The surface covered by this nanobody is mostly helical. The target, a PRD domain-containing protein from Bacillaceae, presents hydrophobic side chains from several helices, with asparagines among them, charged residues around them and a short loop alongside.

The target sequence: MNQIQLEEKLSILLTSRVITKNAFNTTLNTFVFLSEKLKKEVIKDSEMFWTHMAMALTRIKEGESEEVPANAIINEMYETPYKSAIEEVIDFIHSLAGLELPEGELVYFYLHLHKVIESNK

The starting nanobody: DVQLVESGGGLVQAGGSLRLSCAASGFTVSDVSMYWGRQAPGKGREWVSGIADEEDYPAYASSVKGRFTISRDNAKNTLYLQMNNLKPEDTALYYCAKGPTYGEPKTYWGQGTQVTVSS

Predicted structure:
Amino acid sequence: MNQIQLEEKLSILLTSRVITKNAFNTTLNTFVFLSEKLKKEVIKDSEMFWTHMAMALTRIKEGESEEVPANAIINEMYETPYKSAIEEVIDFIHSLAGLELPEGELVYFYLHLHKVIESNK
Amino acid sequence: DVQLVESGGGLVQAGGSLRLSCAASGFTVSDVSMYWGRQAPGKGREWVSGIADEEDYPAYASSVKGRFTISRDNAKNTLYLQMNNLKPEDTALYYCAKGPTYGEPKTYWGQGTQVTVSS
């Protein structure tokens, strides 16, 4: 998907009050940031990630979080060649959203950012 | 019209300090998340630090953490980057940025301010 397509999807969620303005803006900014890192205007196989991100950021602001079995999934996180890039993207998300992802979401973001980067290298 | 004007760059010796300013017009800095980036000669753009729209929630790239501080003065509509213990590898064109928001799909950044750190 490209930036225009993502903005259209996020606009529906925002105007329907499914996501917050902060989640909309942070998700769209993260798309632009990742697009520049990948040097790609189209980021393939990413729609589910962006939708999840916007919804997760909204839930976290509302005081919800998911519990995740820690050790098996955390070990999976350490086995990516993209660890530096993923951590930079996550730090960018934290700075713009004004929050830190709880552990369950952090695991999800790591795994899916690995897949997105792998599909668009 | 959205405008971002960086200032405060210059030549400084390693270990020195600089404070960068980003004067914003056409929007309110407290209403949006903002960030500083930099571009060294022959390299791609690098994110340096960001700050959230709703709270003073700063974050930093690992290469500058503990040395740089982002802040904003909402009364002056200005974003700041305090840079301490500067290293030659911090030499770059520094720019502030306002990324896309609902109703404003463009990314805006200024022309940047040059920081040069001599050894």
């Amino acid at each position: 998907m490209n930036q225009i397509q993502l903005e259209e999807k996020l606009s529906i969620l925002l105007t329907s009050r499914v996501i917050t303005k902060n989640a909309f803006n942070t998700t769209l900014n993260t798309f632009v940031f990742l697009s520049e890192k990948l040097k790609k205007e189209v980021i393939k196989d990413s729609e589910m990630f962006w939708t999840h991100m916007a919804m997760a950021l909204t839930r976290i602001k509302e005081g919800e979080s998911e519990e995740v079995p820690a050790n098996a999934i955390i070990n999976e996180m350490y086995e990516t060649p993209y660890k530096s890039a993923i951590e930079e993207v996550i730090d960018f998300i934290h700075s713009l959203a004004g929050l830190e992802l709880p552990e369950g979401e952090l695991v999800y973001f790591y795994l899916h950012l690995h897949k997105v980067i792998e599909s668009n290298k | 019209d959205v405008q971002l004007v960086e200032s405060g760059g210059g030549l400084v010796q390693a270990g020195g300090s600089l404070r960068l300013s980003c004067a914003a017009s056409g929007f309110t800095v407290s209403d949006v998340s903002m960030y500083w980036g930099r571009q060294a000669p022959g390299k791609g753009r690098e994110w340096v630090s960001g700050i959230a729209d709703e709270e003073d929630y700063p974050a930093y790239a690992s290469s500058v953490k503990g040395r740089f501080t982002i802040s904003r003065d909402n009364a002056k509509n200005t974003l700041y980057l305090q840079m301490n213990n500067l290293k030659p590898e911090d030499t770059a064109l520094y720019y502030c940025a306002k990324g896309p928001t609902y109703g404003e799909p463009k990314t805006y950044w200024g022309q940047g301010t040059q920081v040069t750190v001599s050894s």

Every structure and binding outcome here is a computed prediction, with nothing measured. Each design is built on the best one so far, called the baseline, and compared with it. Residues are numbered sequentially along each chain, without an antibody numbering scheme.

## Design 1: CDR1 and a proline

The binder changes are S to R at position 33, Y to D at position 35 and P to A at position 100. The original residues touch target L96, F92 and the L28, N29 and V32 patch, respectively. The trio is flagged for a possible large loss of predicted affinity. No reliable bound arrangement emerges. Putting charges against hydrophobic L96 and F92 is a plausible cause, though no change is tested alone.

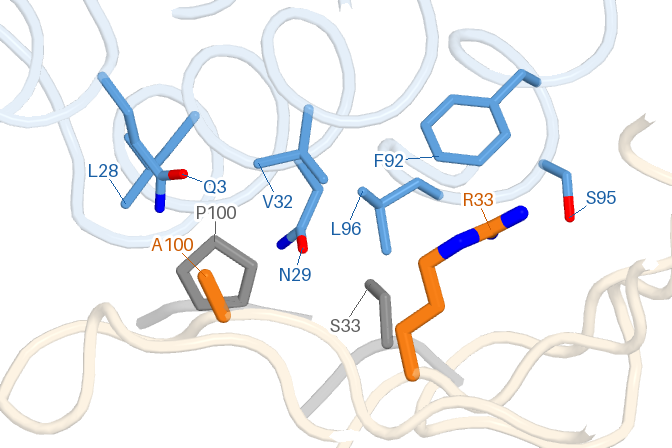
P to A at position 100 and S to R at position 33, with old side chains gray, new ones orange and target residues, including L28 and L96, blue. These views use one predicted model apiece and draw its polar contacts as dashes; a bond that most other predictions lack is treated as absent in the text.

## Design 2: position 107

T to V at position 107 replaces a CDR3 threonine that grazes target V32. Against the baseline, the predicted binding outcome is a loss. Valine swaps a hydroxyl for a methyl and settles against V32, a seemingly suitable contact that leaves the result unexplained.

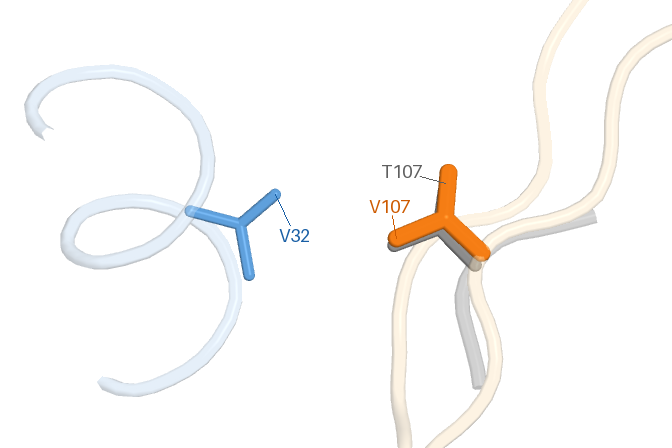
T to V at position 107, beside target V32.

## Design 3: three CDR3 residues

This design combines P to Q at position 100, T to R at position 101 and T to W at position 107. The proline rests on target L28, N29 and V32, while the threonines meet N25 and brush V32, respectively. The variant is predicted to bind much worse. It cannot be placed with confidence, perhaps because three larger side chains crowd the helix.

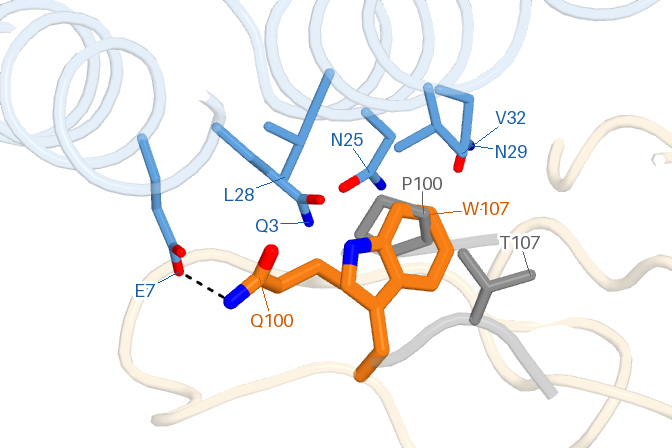
P to Q at position 100 and T to W at position 107, near target L28, N29 and V32.

## Design 4: position 52

A to I at position 52 alters a CDR2 residue whose backbone hydrogen-bonds to the backbone of target S95. The prediction flags a possible steep drop in affinity. No dependable complex emerges. Backbone pairing requires a close approach, which probably leaves too little room for branched isoleucine.

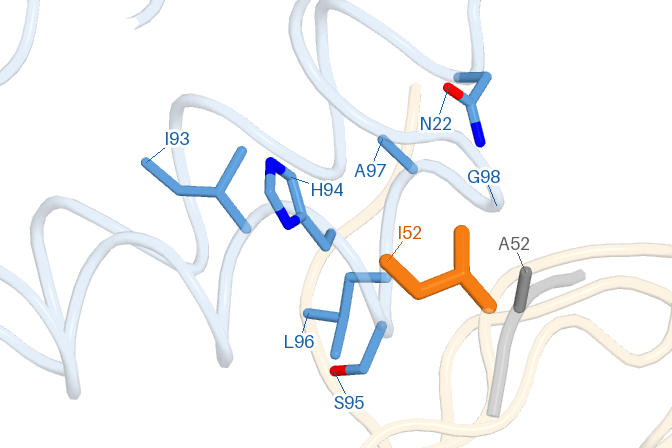
A to I at position 52, overlaid on the earlier design's pose near target S95 and L96.

## Design 5: position 101

T to A at position 101 trims a side chain that lies against target N25. Relative to the baseline, the computed binding outcome is a loss. Alanine only skims target F24 and N25, suggesting that threonine's extra atoms provide useful packing.

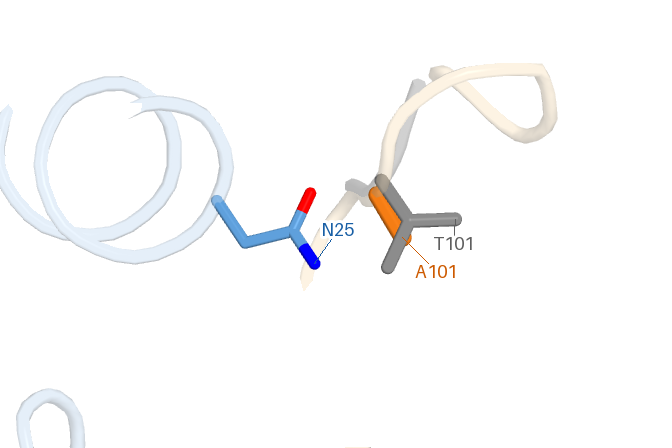
T to A at position 101, beside target N25.

## Design 6: CDR2 and position 100

The changes are A to S at position 52, E to N at position 55 and P to A at position 100. Binder A52 pairs with the target S95 backbone, E55 has no lasting contact, and P100 covers target L28, N29 and V32. This variant is predicted to bind better and becomes the baseline.

Binder S52 keeps the pairing, packs against target L96 and hydrogen-bonds to its backbone. Binder N55 bonds to the backbone of target G98, while A100 retains target L28 and the backbone bond to N29. Nearby, binder D53, E54 and Y57 also gain contacts. Small polar side chains may suit the target's exposed backbone, but the credit cannot be divided.

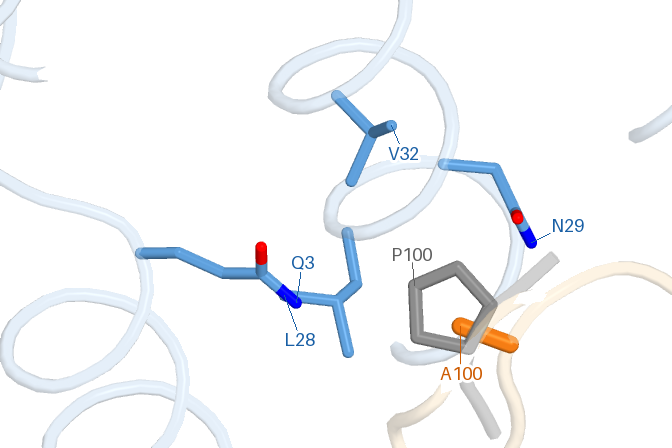
P to A at position 100, near target L28, N29 and V32.

## Design 7: a glutamate and two tyrosines

Here the changes are E to W at position 54, Y to T at position 57 and Y to K at position 102. The glutamate forms a salt bridge with target K61. Binder Y57 spans target H94 and G98 through E100, and Y102 covers target S11, L14 and F24. The set is flagged for a possible large loss of modelled affinity.

The salt bridge disappears, binder T57 retains only target G98, and K102 lacks the earlier backbone bond to target N25. Losing a charge pair and two broad aromatic contacts probably outweighs the contacts gained elsewhere.

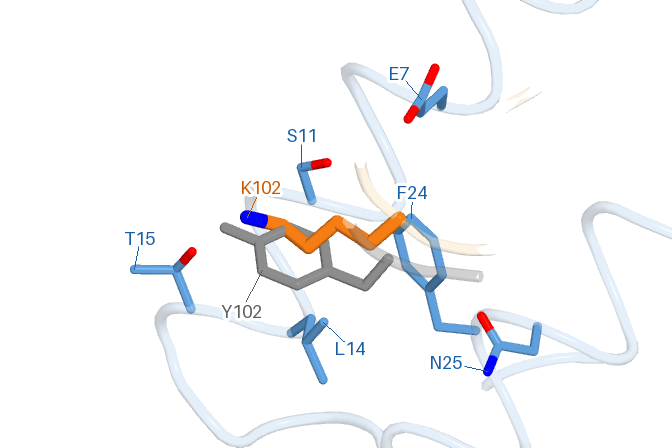
Y to K at position 102, near target S11, L14 and F24.

## Design 8: position 99

G to A at position 99 adds a methyl to a CDR3 residue that lightly touches target N29. The predicted binding outcome is a gain over the baseline, so the change stays. Alanine only brushes target N29 and L96. Binder W47 picks up target S95, while S52 loses its packing and D53 its hydrogen bonds. These contacts offer no clear explanation, though alanine may steady the loop by restricting its backbone.

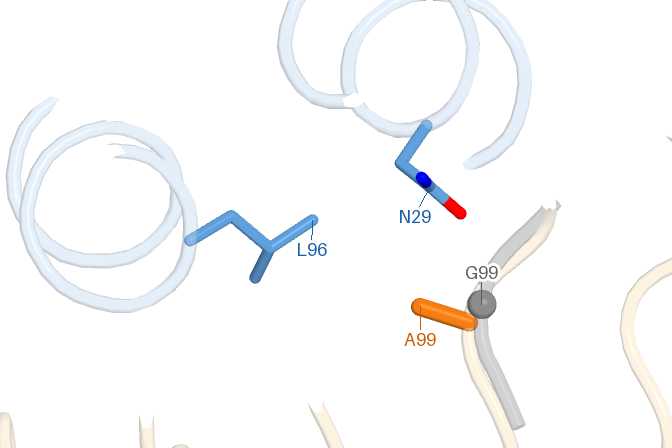
G to A at position 99, near target N29 and L96.

## Design 9: positions 54, 55 and 102

E to T at position 54 and N to T at position 55 accompany Y to W at position 102. On the target, the glutamate contacts N22 and K61, the asparagine G98, and the tyrosine S11, L14, F24 and N25. The variant is expected to bind worse. Tryptophan holds on to L14, F24 and N25, but both threonines make only glancing contact. The missing K61 salt bridge and G98 hydrogen bond may account for the decline.

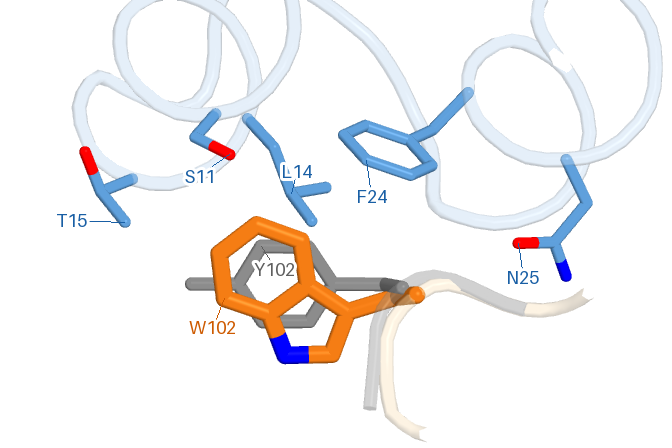
Y to W at position 102, near target L14, F24 and N25.

## Design 10: one change per loop

This design makes Y to L at position 35, D to Y at position 53 and P to K at position 105. The tyrosine sits on target F92, the aspartate grazes L96, and the proline meets E7 while its backbone bonds to Q3. The prediction flags a possible major affinity loss.

Leucine still reaches target F92, the new tyrosine skims N22, and lysine keeps only the Q3 bond. Binder S52 loses its bond to target L96, and T101 its packing against target N25, so the disturbance may spread beyond the changed sites.

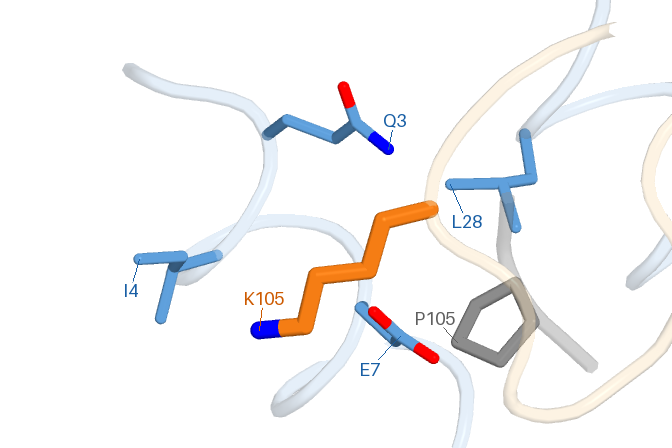
P to K at position 105, near target Q3 and E7.

## Design 11: position 103

G to E at position 103 replaces a CDR3 glycine with no stable target contact. Compared with the baseline, the modelled binding outcome is a gain, and the change carries forward. Glutamate lies against target K21 and forms a salt bridge with it. Reaching this positive charge is the likely benefit.

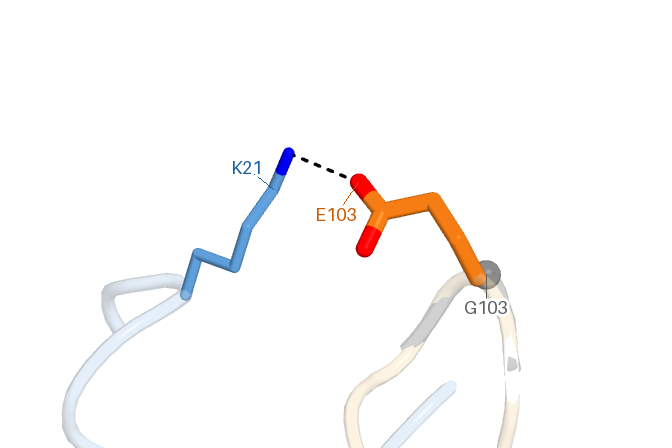
G to E at position 103, beside target K21.

## Design 12: exchanging prolines

The changes are S to A at position 33, A to P at position 100 and P to L at position 105. On the target, the serine touches L96, the alanine L28 and N29, and the proline Q3 and E7. This variant is predicted to bind far worse.

Binder A33 keeps target L96, but P100 holds N29 without L28, and L105 trades Q3 and E7 for F24. Binder S52 loses its bond to target L96, while K65 gains a salt bridge to target D91. Since proline constrains the backbone, relocating it may reshape CDR3 and shift the whole fit.

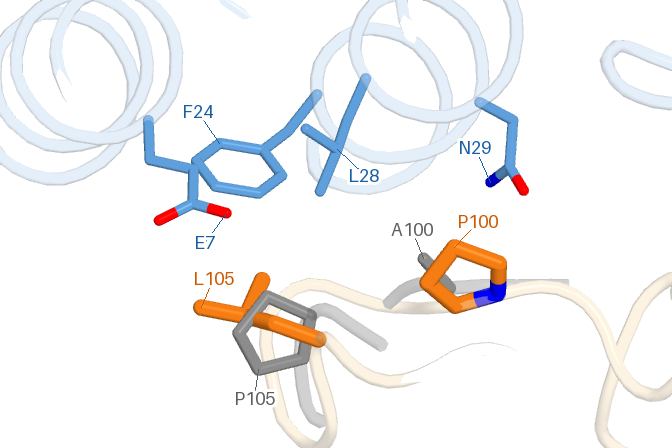
P to L at position 105 and A to P at position 100, near target E7, F24, L28 and N29.

## Design 13: positions 33, 103 and 106

S to G at position 33 comes with E to D at position 103 and K to R at position 106. The serine contacts target L96, the glutamate pairs with K21, and the lysine has no regular partner. The flag here is for possibly unchanged predicted affinity, and the baseline stays.

Glycine hardly reaches L96, the shorter aspartate loses K21, and arginine remains unengaged. Neighbours may compensate: binder S52 and A99 now pack against target L96, and binder Y102 hydrogen-bonds to K21.

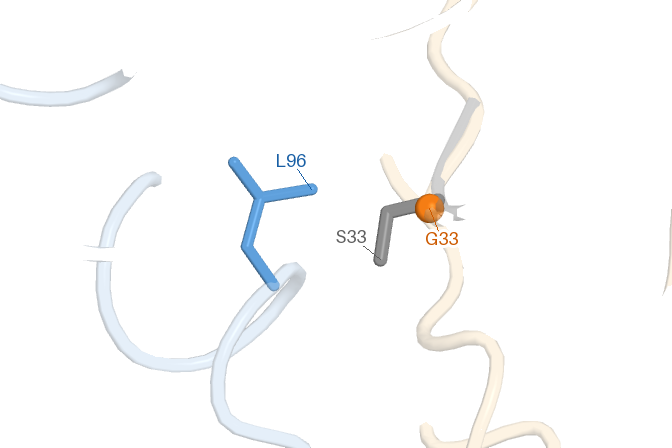
S to G at position 33, beside target L96.

## Design 14: positions 52, 55 and 100

This design combines S to V at position 52, N to Y at position 55 and A to T at position 100. The serine hydrogen-bonds to target S95 and L96, the asparagine to G98, and the alanine's backbone to N29. The predicted binding outcome is a large loss against the baseline. No trustworthy pose is available to inspect. Valine branches like the isoleucine tried at position 52, so crowding is plausible, although all three side chains grow.

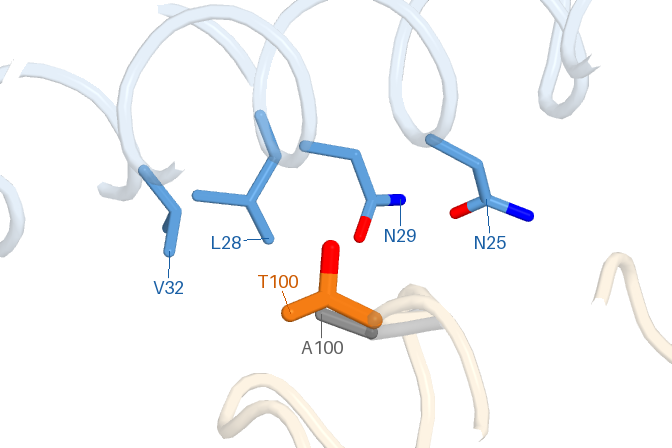
A to T at position 100, overlaid on the earlier design's pose near target L28 and N29.

## Design 15: position 53

D to E at position 53 lengthens an acidic side chain that just brushes target L96. The variant is predicted to bind about as well and is not kept. Glutamate finds no consistent partner, and binder S52 loses its bond to L96. Neither acid appears to contribute much here.

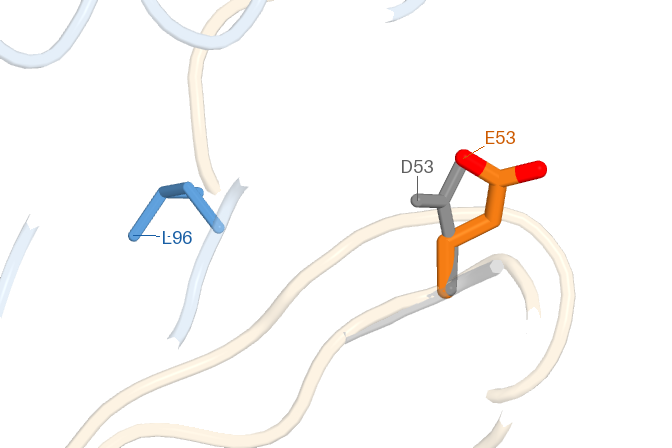
D to E at position 53, near target L96.

## Design 16: position 102

Y to T at position 102 replaces a ring resting on target L14 and F24, in a residue whose backbone bonds to N25. The prediction flags a possible affinity loss. Threonine retains those partners, but neighbouring binder T101 no longer packs against N25. The smaller side chain probably covers the hydrophobic patch less fully.

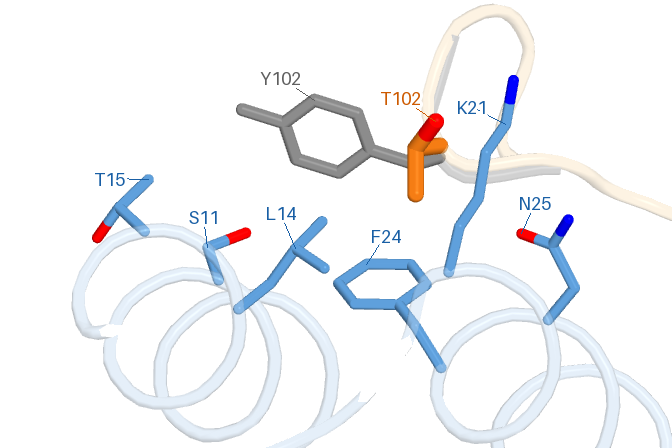
Y to T at position 102, near target L14, F24 and N25.

## Design 17: positions 58, 104 and 107

The changes are P to T at position 58, E to D at position 104 and T to V at position 107. The proline and glutamate have no persistent target contacts, while the threonine grazes target N29 and V32. The computed binding outcome is a gain over the baseline, and all three changes stay.

Binder T58 and D104 remain unengaged, V107 packs against target V32, and Y57 adds target S95. The same valine alone is unfavourable in design 2, so the gain may depend on its companions or on changes adopted since.

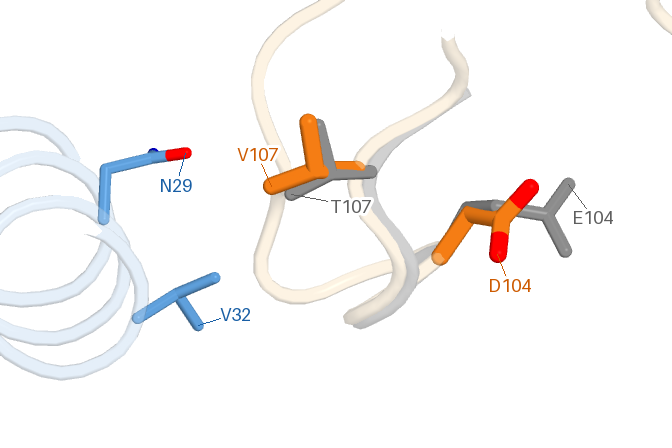
T to V at position 107 and E to D at position 104, with target N29 and V32.

## What the predictions favor

Design 17 is the best overall, with a confidently modelled interface and far better predicted binding than the start. It carries S52, N55, T58, A99, A100, E103, D104 and V107.

Its sequence: DVQLVESGGGLVQAGGSLRLSCAASGFTVSDVSMYWGRQAPGKGREWVSGISDENDYTAYASSVKGRFTISRDNAKNTLYLQMNNLKPEDTALYYCAKAATYEDPKVYWGQGTQVTVSS

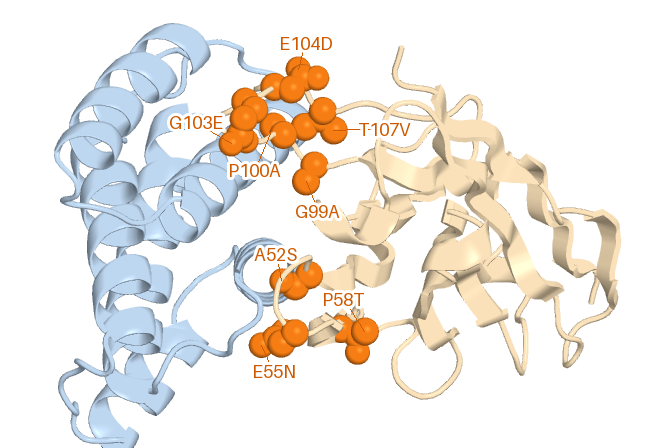
The final complex, with the target pale blue, the binder pale orange and side chains that differ from the start as orange spheres.

The predictions favor aromatic cover over the target's hydrophobic patches: binder Y102 on target L14 and F24, Y35 and W47 around target F92, and Y57 across the target loop from G98 to E100. Among these, only position 102 is tested alone. Complementary charges complete the interface, with binder E54 and E103 reaching target K61 and K21, and binder R45 meeting target E36.

Where the chains approach closely, small binder residues appear preferable: serine at 52 to bond with the target backbone, and alanine at 99 and 100. Threonine at 101 suits target N25, and proline at 105 maintains contact with target Q3 and E7.

The clearest things to avoid are a bulky branched residue at binder position 52 and trimming the side chains at 101 or 102. The combined changes also caution against placing charges on target F92 and L96, giving up the salt bridge to target K61, or replacing binder P105.